The binder covered a patch of a Capnocytophaga sugar-phosphatase where helices, loops and strands came together, mixing aromatic and aliphatic side chains with charged ones.

Target sequence: MIKLIVSDMDGTLLNKNHELPKEFMQVFDLLQERKIYFCVASGRQYLSLLYYFEPIKNQIGFISENGAFVQINGKVVYESSIIPYHINQVLALWEKFPQLAIGLCGKEATYLLPTTPYAEEQVNIYHTKVVNIKDFSQIEDTIFQMTLFDPIGAKNHSFPTFSKLSQEGLKVTLSGVNWIDITNEGVNKGIAVNALQKELTISPEQTMVFGDYMNDLEMLRRATYSYAMKNAEPEVKEVASYVTEEDNDNNGVLKTIIEKLKISLVS

Starting nanobody (VHH): EVQLVESGGGLVQPGGSLTLSCAASGFTFSNYNMAWYRQAPGKKRELVAFILRDGTTNYMDSVKGRFTISRDNAKNSVYLQMNSLRAEDTAVYYCAAVFPGLEEPSWGQGTLVTVSS

Predicted starting complex, target first:
């Protein structure tokens, strides 16, 4: 009997326009009636997920920042915060690049250190909530990621310098033409699902998971009912036990849940 | 698929005005932050102005008081009113759409603005 459902967001639960299916709340309510936990998983910041789920945030699970933060029904289950030692290593390199913005991404905001006006405005357009700070000691939030904006273009300018931090237990990623993301090494959605399973005393045989991309592989391995989306990468389809009948633009996640759990919707 | 189509560029004298338009399709326009960028010959593309999905606007210092960004969610359009144009404003202007929390914009094809006597 399924007791936990975990779905990736982009390319999985969300359509190409980053919208939830219209039926989401109806299905969610029926899952709650059956005492089935529902959790979303994403590379996005927790705050960005609240855009979709604020009204139900204490009734749903979150795996944010690719597993660095895990919460279920309002209870924090797992955190992989960047320690001050590593924050200072990043800041020391950042000081060598006067045009770069640096933000510390927490649960409640992105905390932006002083930078050029141009770089500041770029962070404001891309991040949901930005709080300006003078130094990171002012932060009373847990920091899961650091982000850098390089107005020149990161790949051939700042990224070679910051990528050396991968030797220090950090994961350094080119996340866009002008963007570098820095997280703790070794965090993934699979560790997050395992943390939920332990917290809730739920086995892999009671777990259903949906994913579409390479960062979902570890998560898929944690569930007996593992589903690759119809639109998923070939390797994801090879790892998953099942493939959805429909893609993310045609409500593949919810249609699969409805079929598997034999749910009747009132249209 | 996201599509952004800019229009309104052209040749204008210093001190003149132009209105740029960007028509959007293939996505839920009201959920996106919208921006205008420009790229002068031999330079990198730079942000000019943005308008967030909640209507908040901001501008680079070099255009403050001269440019006004606006959006019309019913027409899926974003506009840039450019007044008191200077030679330094000569560039290809690009419309960009950004879903908050994602670091990859969607780009239009660009429209050329030339400010010259």
């Amino acid at each position: 009997m399924i007791k936990l459902i975990v779905s990736d967001m982009d390319g999985t639960l969300l359509n190409k326009n980053h919208e939830l299916p219209k039926e989401f709340m109806q299905v969610f309510d029926l899952l709650q009636e059956r005492k089935i936990y529902f959790c979303v998983a994403s590379g996005r910041q927790y705050l960005s997920l609240l855009y979709y789920f604020e009204p139900i945030k204490n009734q749903i699970g979150f795996i944010s920042e690719n597993g660095a933060f895990v919460q279920i029904n309002g209870k924090v289950v797992y955190e992989s915060s960047i320690i001050p030692y590593h924050i200072n290593q990043v800041l020391a390199l950042w000081e060598k690049f006067p045009q770069l913005a640096i933000g510390l991404c927490g649960k409640e905001a992105t905390y932006l250190l002083p930078t050029t006006p141009y770089a500041e405005e770029q962070v404001n357009i891309y991040h949901t909530k930005v709080v300006n700070i003078k130094d990171f000691s002012q932060i009373e939030d847990t920091i899961f990621q650091m982000t850098l904006f390089d107005p020149i273009g990161a790949k051939n300018h700042s990224f070679p310098t910051f990528s050396k931090l991968s030797q220090e237990g950090l994961k350094v990623t080119l996340s866009g033409v002008n963007w570098i993301d820095i997280t703790n090494e070794g965090v993934n959605k699979g560790i997050a699902v395992n943390a939920l399973q332990k917290e809730l005393t739920i086995s892999p045989e009671q777990t259903m998971v949906f994913g579409d991309y390479m960062n979902d592989l570890e998560m898929l391995r944690r569930a007996t009912y593992s589903y690759a989306m119809k639109n998923a990468e070939p390797e994801v389809k090879e790892v998953a036990s099942y493939v959805t009948e429909e893609d993310n633009d045609n409500n593949g996640v919810l249609k699969t849940i409805i079929e598997k759990l034999k749910i009747s919707l009132v249209s | 698929e996201v599509q952004l189509v800019e229009s309104g560029g052209g040749l204008v004298q210093p001190g003149g005005s132009l209105t740029l338009s960007c028509a959007a399709s293939g996505f839920t326009f009201s959920n996106y932050n919208m921006a205008w960028y420009r790229q002068a010959p031999g330079k990198k593309r730079e942000l000019v102005a943005f308008i967030l999905r909640d209507g908040t606007t901001n501008y680079m210092d070099s255009v403050k008081g001269r440019f006004t960004i606006s959006r019309d969610n019913a027409k899926n359009s974003v506009y840039l009113q450019m007044n008191s144009l200077r030679a330094e404003d000569t560039a290809v202007y690009y419309c960009a759409a950004v879903f908050p929390g994602l670091e990859e914009p969607s780009w239009g094809q660009g429209t050329l603005v030339t400010v010259s006597s």

Nothing was measured in a laboratory: all structures were computed, and each outcome was judged from the predicted interface. Numbering is sequential along each chain, not by an antibody scheme.

Initially, the binder's CDR2 and nearby framework lay against the target helix bearing Tyr118, Glu121 and Ile125. CDR1 reached target Tyr51, while CDR3 stretched from target His18 and Arg44 to Trp179. Each candidate carried mutations in the binder and was compared with the parent, the best design up to that point.

## Candidate 1: positions 27 and 50

Phenylalanine 27 to threonine, with phenylalanine 50 to lysine, ranked worse. Binder Phe27 had only grazed target Asn17, whereas Phe50 had rested against target Glu121 and Ile125. Lysine may have been a poor cover for the isoleucine despite the nearby acid, but the candidate had no reliable pose to confirm this.

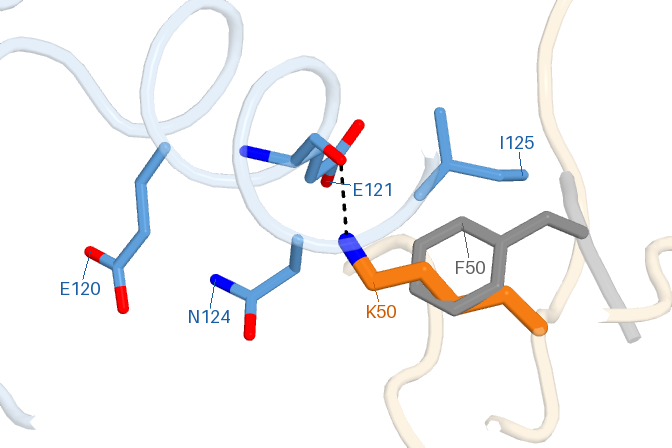
Phenylalanine 50 to lysine, with the old side chain gray, the new one orange, and target residues, including Glu121 and Ile125, blue. Each close-up shows one of several predicted models, with close polar atoms joined by dashes; the text goes by what most predictions agree on, which may be fewer bonds.

## Candidate 2: positions 33, 101 and 103

Asparagine 33 to valine, glycine 101 to tyrosine and glutamate 103 to asparagine gave a poorer predicted binder. In the parent, Asn33 and Gly101 had hydrogen-bonded to the backbone of target Ile125 and Tyr126 respectively, and Glu103 to target Thr147 and Ser175. Valine has no side-chain group for such bonds, but with the pose uncertain, no single mutation could be blamed.

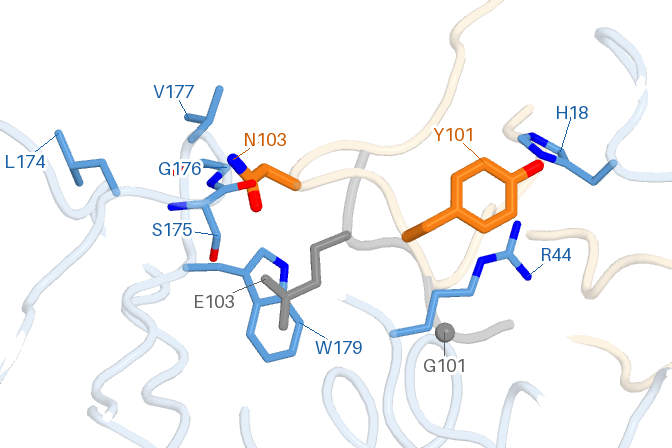
Glycine 101 to tyrosine and glutamate 103 to asparagine, overlaid on the parent's pose near target His18, Arg44, Ser175 and Trp179.

## Candidate 3: position 35

Alanine 35 to isoleucine underperformed in silico. The alanine had just brushed target Ile125, and the mutant could not be placed with confidence. A larger, branched side chain probably crowded the space that received the target's isoleucine.

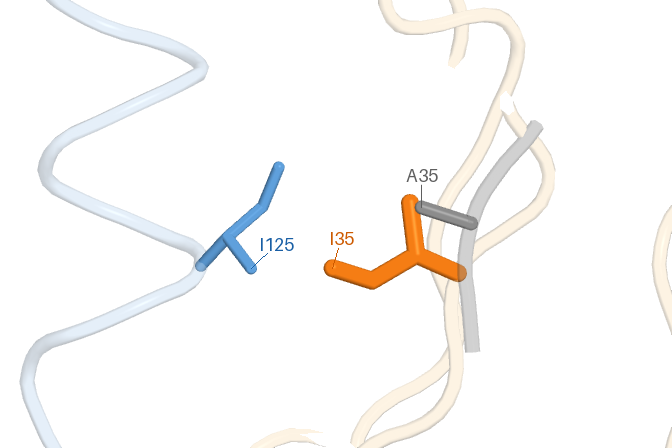
Alanine 35 to isoleucine beside target Ile125.

## Candidate 4: position 98

With valine 98 to alanine, predicted affinity fell. This CDR3 valine had nestled against target Ile125 and Tyr126. No dependable pose emerged, but trimming it to a methyl group likely removed useful hydrophobic contact. The starting design remained the parent.

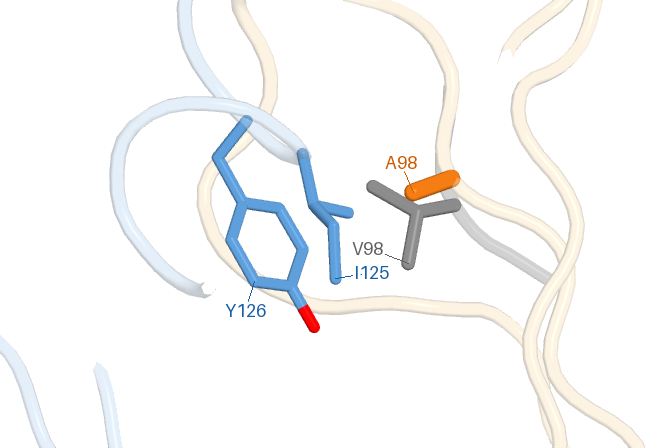
Valine 98 to alanine beside target Ile125 and Tyr126.

## Candidate 5: positions 27, 31 and 50

Phenylalanine 27 to leucine, asparagine 31 to glutamine and phenylalanine 50 to threonine together ranked better. Binder Leu27 lost the faint contact with target Asn17, and Gln31 lay against target Tyr51 where asparagine had made a hydrogen bond. Thr50 kept the packing against target Ile125 but not Glu121. Elsewhere, binder Glu103 lost its packing against target Trp179.

These changes, mostly losses, did not explain the gain. All three mutations passed into the new parent.

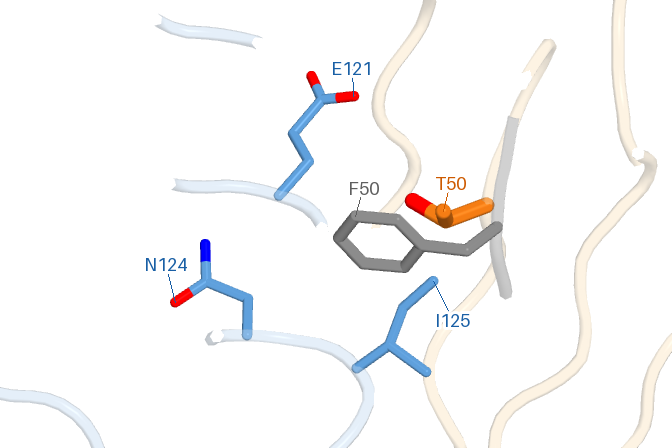
Phenylalanine 50 to threonine near target Glu121, Asn124 and Ile125.

## Candidate 6: positions 100 and 103

Proline 100 to glutamine, with glutamate 103 to leucine, was expected to give a weaker binder. The proline had lightly touched target Ser48 and the stretch from Ile125 to Thr128. Leucine removed a negative charge near target Asp181, yet the pose became uncertain. Losing proline's rigidity may have loosened CDR3, or leucine may have suited its polar surroundings poorly.

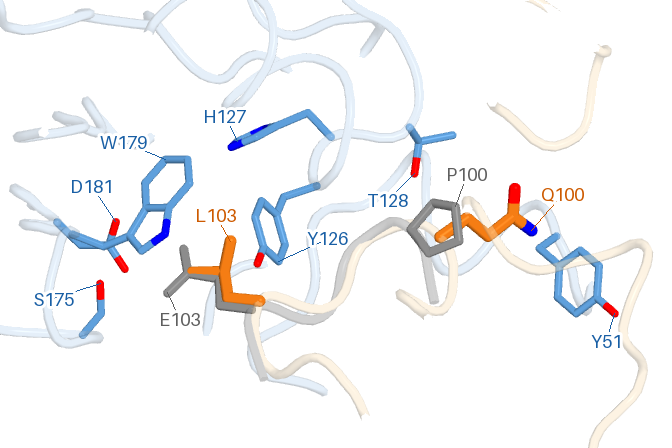
Proline 100 to glutamine and glutamate 103 to leucine, with target Tyr126, His127, Trp179 and Asp181.

## Candidate 7: positions 31 and 33

Glutamine 31 to alanine plus asparagine 33 to tyrosine ranked far worse. The pair removed both the side chain lying against target Tyr51 and the amide bonded to the backbone of target Ile125. Either loss could have mattered, and no trustworthy pose showed what replaced them.

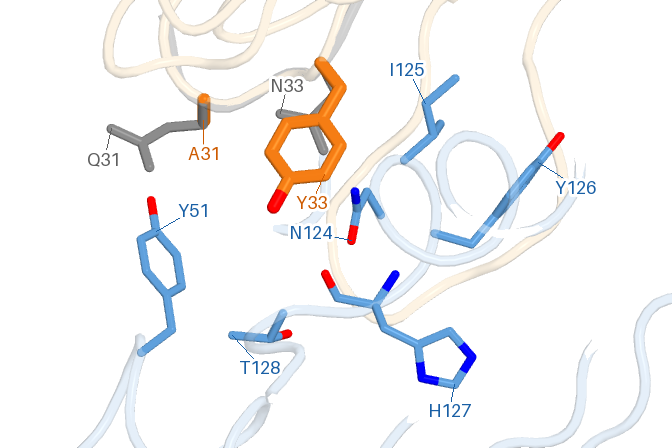
Glutamine 31 to alanine and asparagine 33 to tyrosine, overlaid on the parent's pose near target Tyr51 and Ile125.

## Candidate 8: positions 31 and 99

Glutamine 31 to tyrosine and phenylalanine 99 to tyrosine made a much poorer predicted binder. Both original residues had leaned on target Tyr51. An added ring and new hydroxyl groups may have overfilled that shared space, though the candidate's placement was too uncertain to tell.

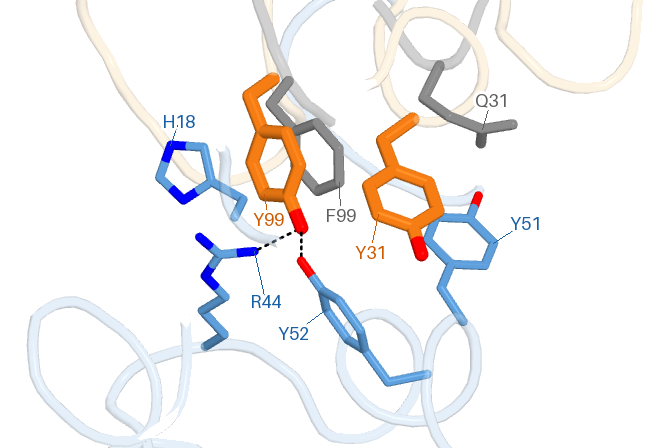
Glutamine 31 to tyrosine and phenylalanine 99 to tyrosine among target His18, Arg44, Tyr51 and Tyr52.

## Candidate 9: position 33

Asparagine 33 to tyrosine, on its own, sharply lowered predicted affinity. It left no reliable pose, and was enough to cause a large drop without the alanine of candidate 7. Asparagine's short amide had hydrogen-bonded to the backbone of target Ile125. A backbone partner has little freedom to move, so the much longer tyrosine probably could neither reproduce that bond nor fit the gap.

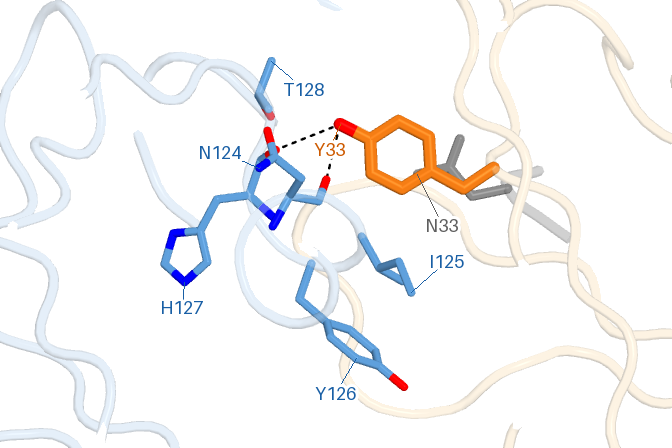
Asparagine 33 to tyrosine beside the target stretch from Asn124 to Thr128.

## Candidate 10: positions 53, 99 and 101

Arginine 53 to tyrosine, phenylalanine 99 to serine and glycine 101 to tyrosine heavily underperformed in silico. In the parent, Arg53 had skimmed target Tyr51 and Thr128, Phe99 had pressed on target Tyr51, and Gly101 had bonded backbone to backbone with target Tyr126. The new pose was unresolved. Lost aromatic packing at 99 and added bulk at 101 were both plausible causes.

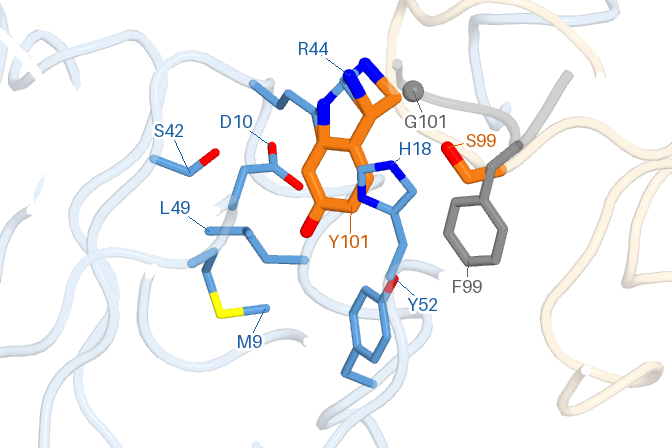
Phenylalanine 99 to serine and glycine 101 to tyrosine near target Asp10, His18, Arg44 and Tyr52.

## Candidate 11: position 103

Glutamate 103 to tyrosine ranked far better. The glutamate had held a negative charge close to target Asp181. Tyrosine instead hydrogen-bonded to that aspartate and to target His127 and Thr147, while packing against target Tyr126, Ser175 and Trp179.

The gain belonged to this mutation alone. It likely came from relieving repulsion while supplying both a ring for the aromatic neighbours and a hydroxyl, able to donate and accept hydrogen bonds, for the polar ones. This candidate became the parent.

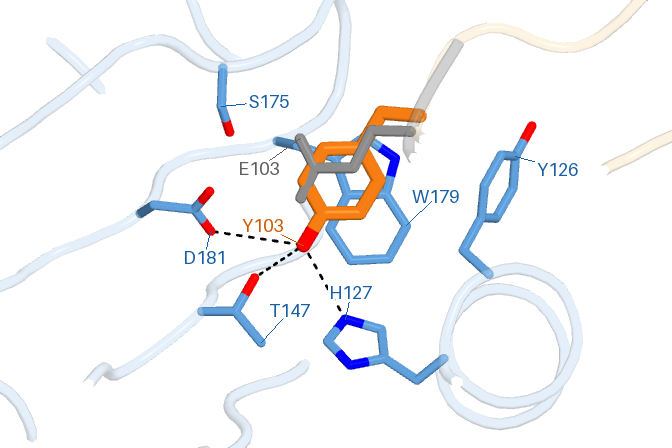
Glutamate 103 to tyrosine among target Tyr126, His127, Thr147, Ser175, Trp179 and Asp181.

## Candidate 12: positions 28, 101 and 102

After threonine 28 to asparagine, glycine 101 to valine and leucine 102 to valine, predicted affinity fell steeply. Position 28 still only grazed target Glu19. Binder Val101 kept the backbone bond to target Tyr126 and gained packing against target Arg44, while the shortened Val102 lost Arg44 and retained target His18.

Elsewhere, binder Arg53 settled against target Tyr51, but hydrogen bonds from binder Lys44, Leu47 and Tyr103 to target Ile152, Tyr118 and Thr147, respectively, disappeared. Adjacent branched residues may have strained CDR3 and shifted the binder.

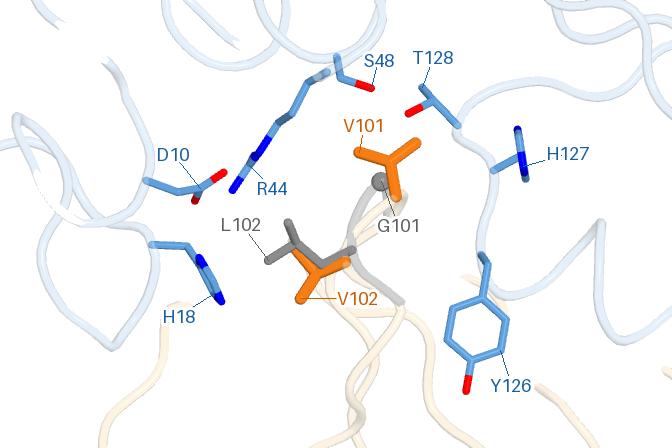
Glycine 101 to valine and leucine 102 to valine near target His18, Arg44 and Tyr126.

## Candidate 13: positions 102 and 105

Leucine 102 to tyrosine with proline 105 to glutamate outperformed the parent in silico. Binder Tyr102 preserved leucine's packing against target His18 and Arg44, and also reached target Asp10, lying against it and forming a hydrogen bond. Glu105 hydrogen-bonded to target Tyr126, which proline had scarcely touched.

These additions apparently outweighed the loss of hydrogen bonds from binder Lys44 and Leu47 to target Ile152 and Tyr118. Neither mutation was tested alone, and both were carried forward.

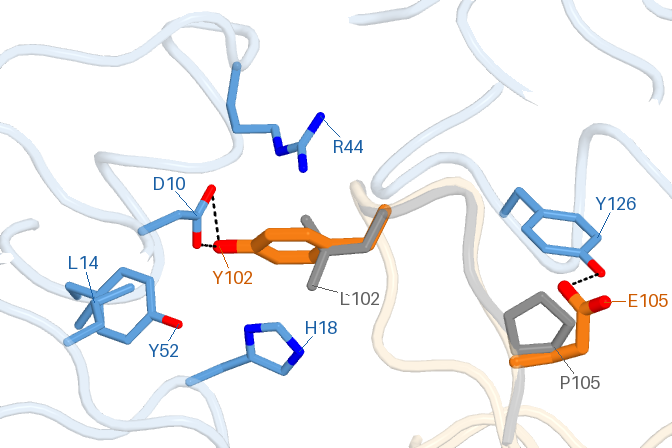
Leucine 102 to tyrosine and proline 105 to glutamate, with target Asp10, His18, Arg44 and Tyr126.

## Candidate 14: positions 33, 98 and 99

Asparagine 33 to glutamate, valine 98 to methionine and phenylalanine 99 to valine were expected to yield a much weaker binder. The parent's Asn33 and Val98 had both engaged target Ile125, and its Phe99 had sat against target His18, Tyr51 and Tyr52. No convincing pose remained. A buried charge at 33, crowding at 98 or the missing ring at 99 could each have contributed.

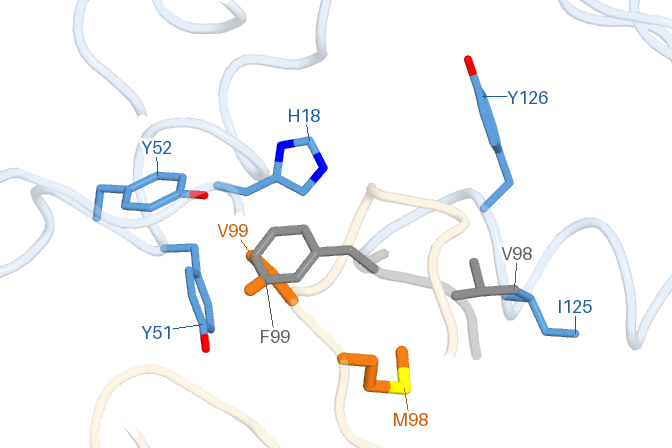
Valine 98 to methionine and phenylalanine 99 to valine near target His18, Tyr51, Tyr52, Ile125 and Tyr126.

## Candidate 15: positions 33 and 103

Asparagine 33 to arginine with tyrosine 103 to lysine ranked far worse. The binder gave up the amide bonded to target Ile125 and the ring lodged against target Tyr126 and Trp179, and its pose became unreliable. Lysine could in principle pair with target Asp181, but any such attraction seemingly failed to offset the combined changes. The parent was kept.

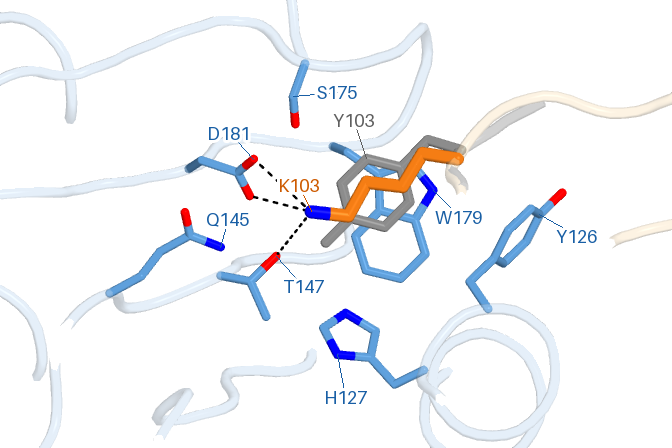
Tyrosine 103 to lysine among target Tyr126, His127, Thr147, Trp179 and Asp181.

## The best design and what the predictions favored

Candidate 13 was the best overall and ranked far better than the start. It carried Leu27, Gln31, Thr50, Tyr102, Tyr103 and Glu105, and its interface was predicted with confidence.

Final sequence: EVQLVESGGGLVQPGGSLTLSCAASGLTFSQYNMAWYRQAPGKKRELVATILRDGTTNYMDSVKGRFTISRDNAKNSVYLQMNSLRAEDTAVYYCAAVFPGYYEESWGQGTLVTVSS

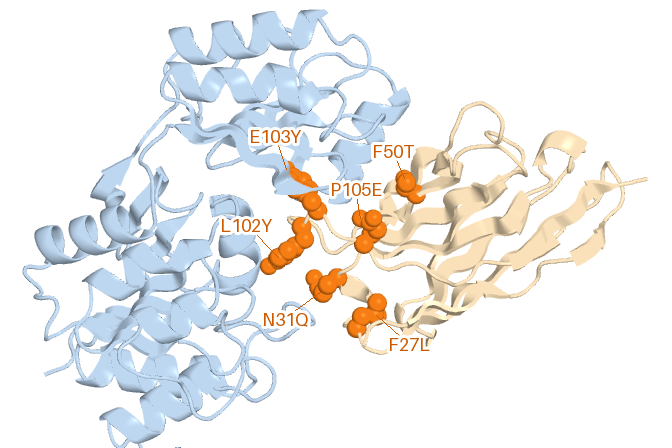
The final complex, with the target pale blue, the binder pale orange and side chains that differ from the start as orange spheres.

The predictions most clearly favored tyrosine at binder position 103, with its ring against target Tyr126 and Trp179 and a hydrogen bond to Asp181. Around target Ile125, they favored a short amide at binder 33, a small side chain at 35 and valine's hydrophobic bulk at 98.

Evidence elsewhere came from grouped mutations and was less certain. It supported binder Gln31 and Phe99 against target Tyr51, Thr50 against target Glu121 and Ile125, Tyr102 reaching target Asp10, and Gly101 and Glu105 bonding to target Tyr126.

The predictions argued against placing an acid beside target Asp181, adding bulk at binder 33 or 35, or shrinking 98. More tentatively, they disfavored lysine at 50, replacing the phenylalanine at 99, or putting a bulky side chain at 101.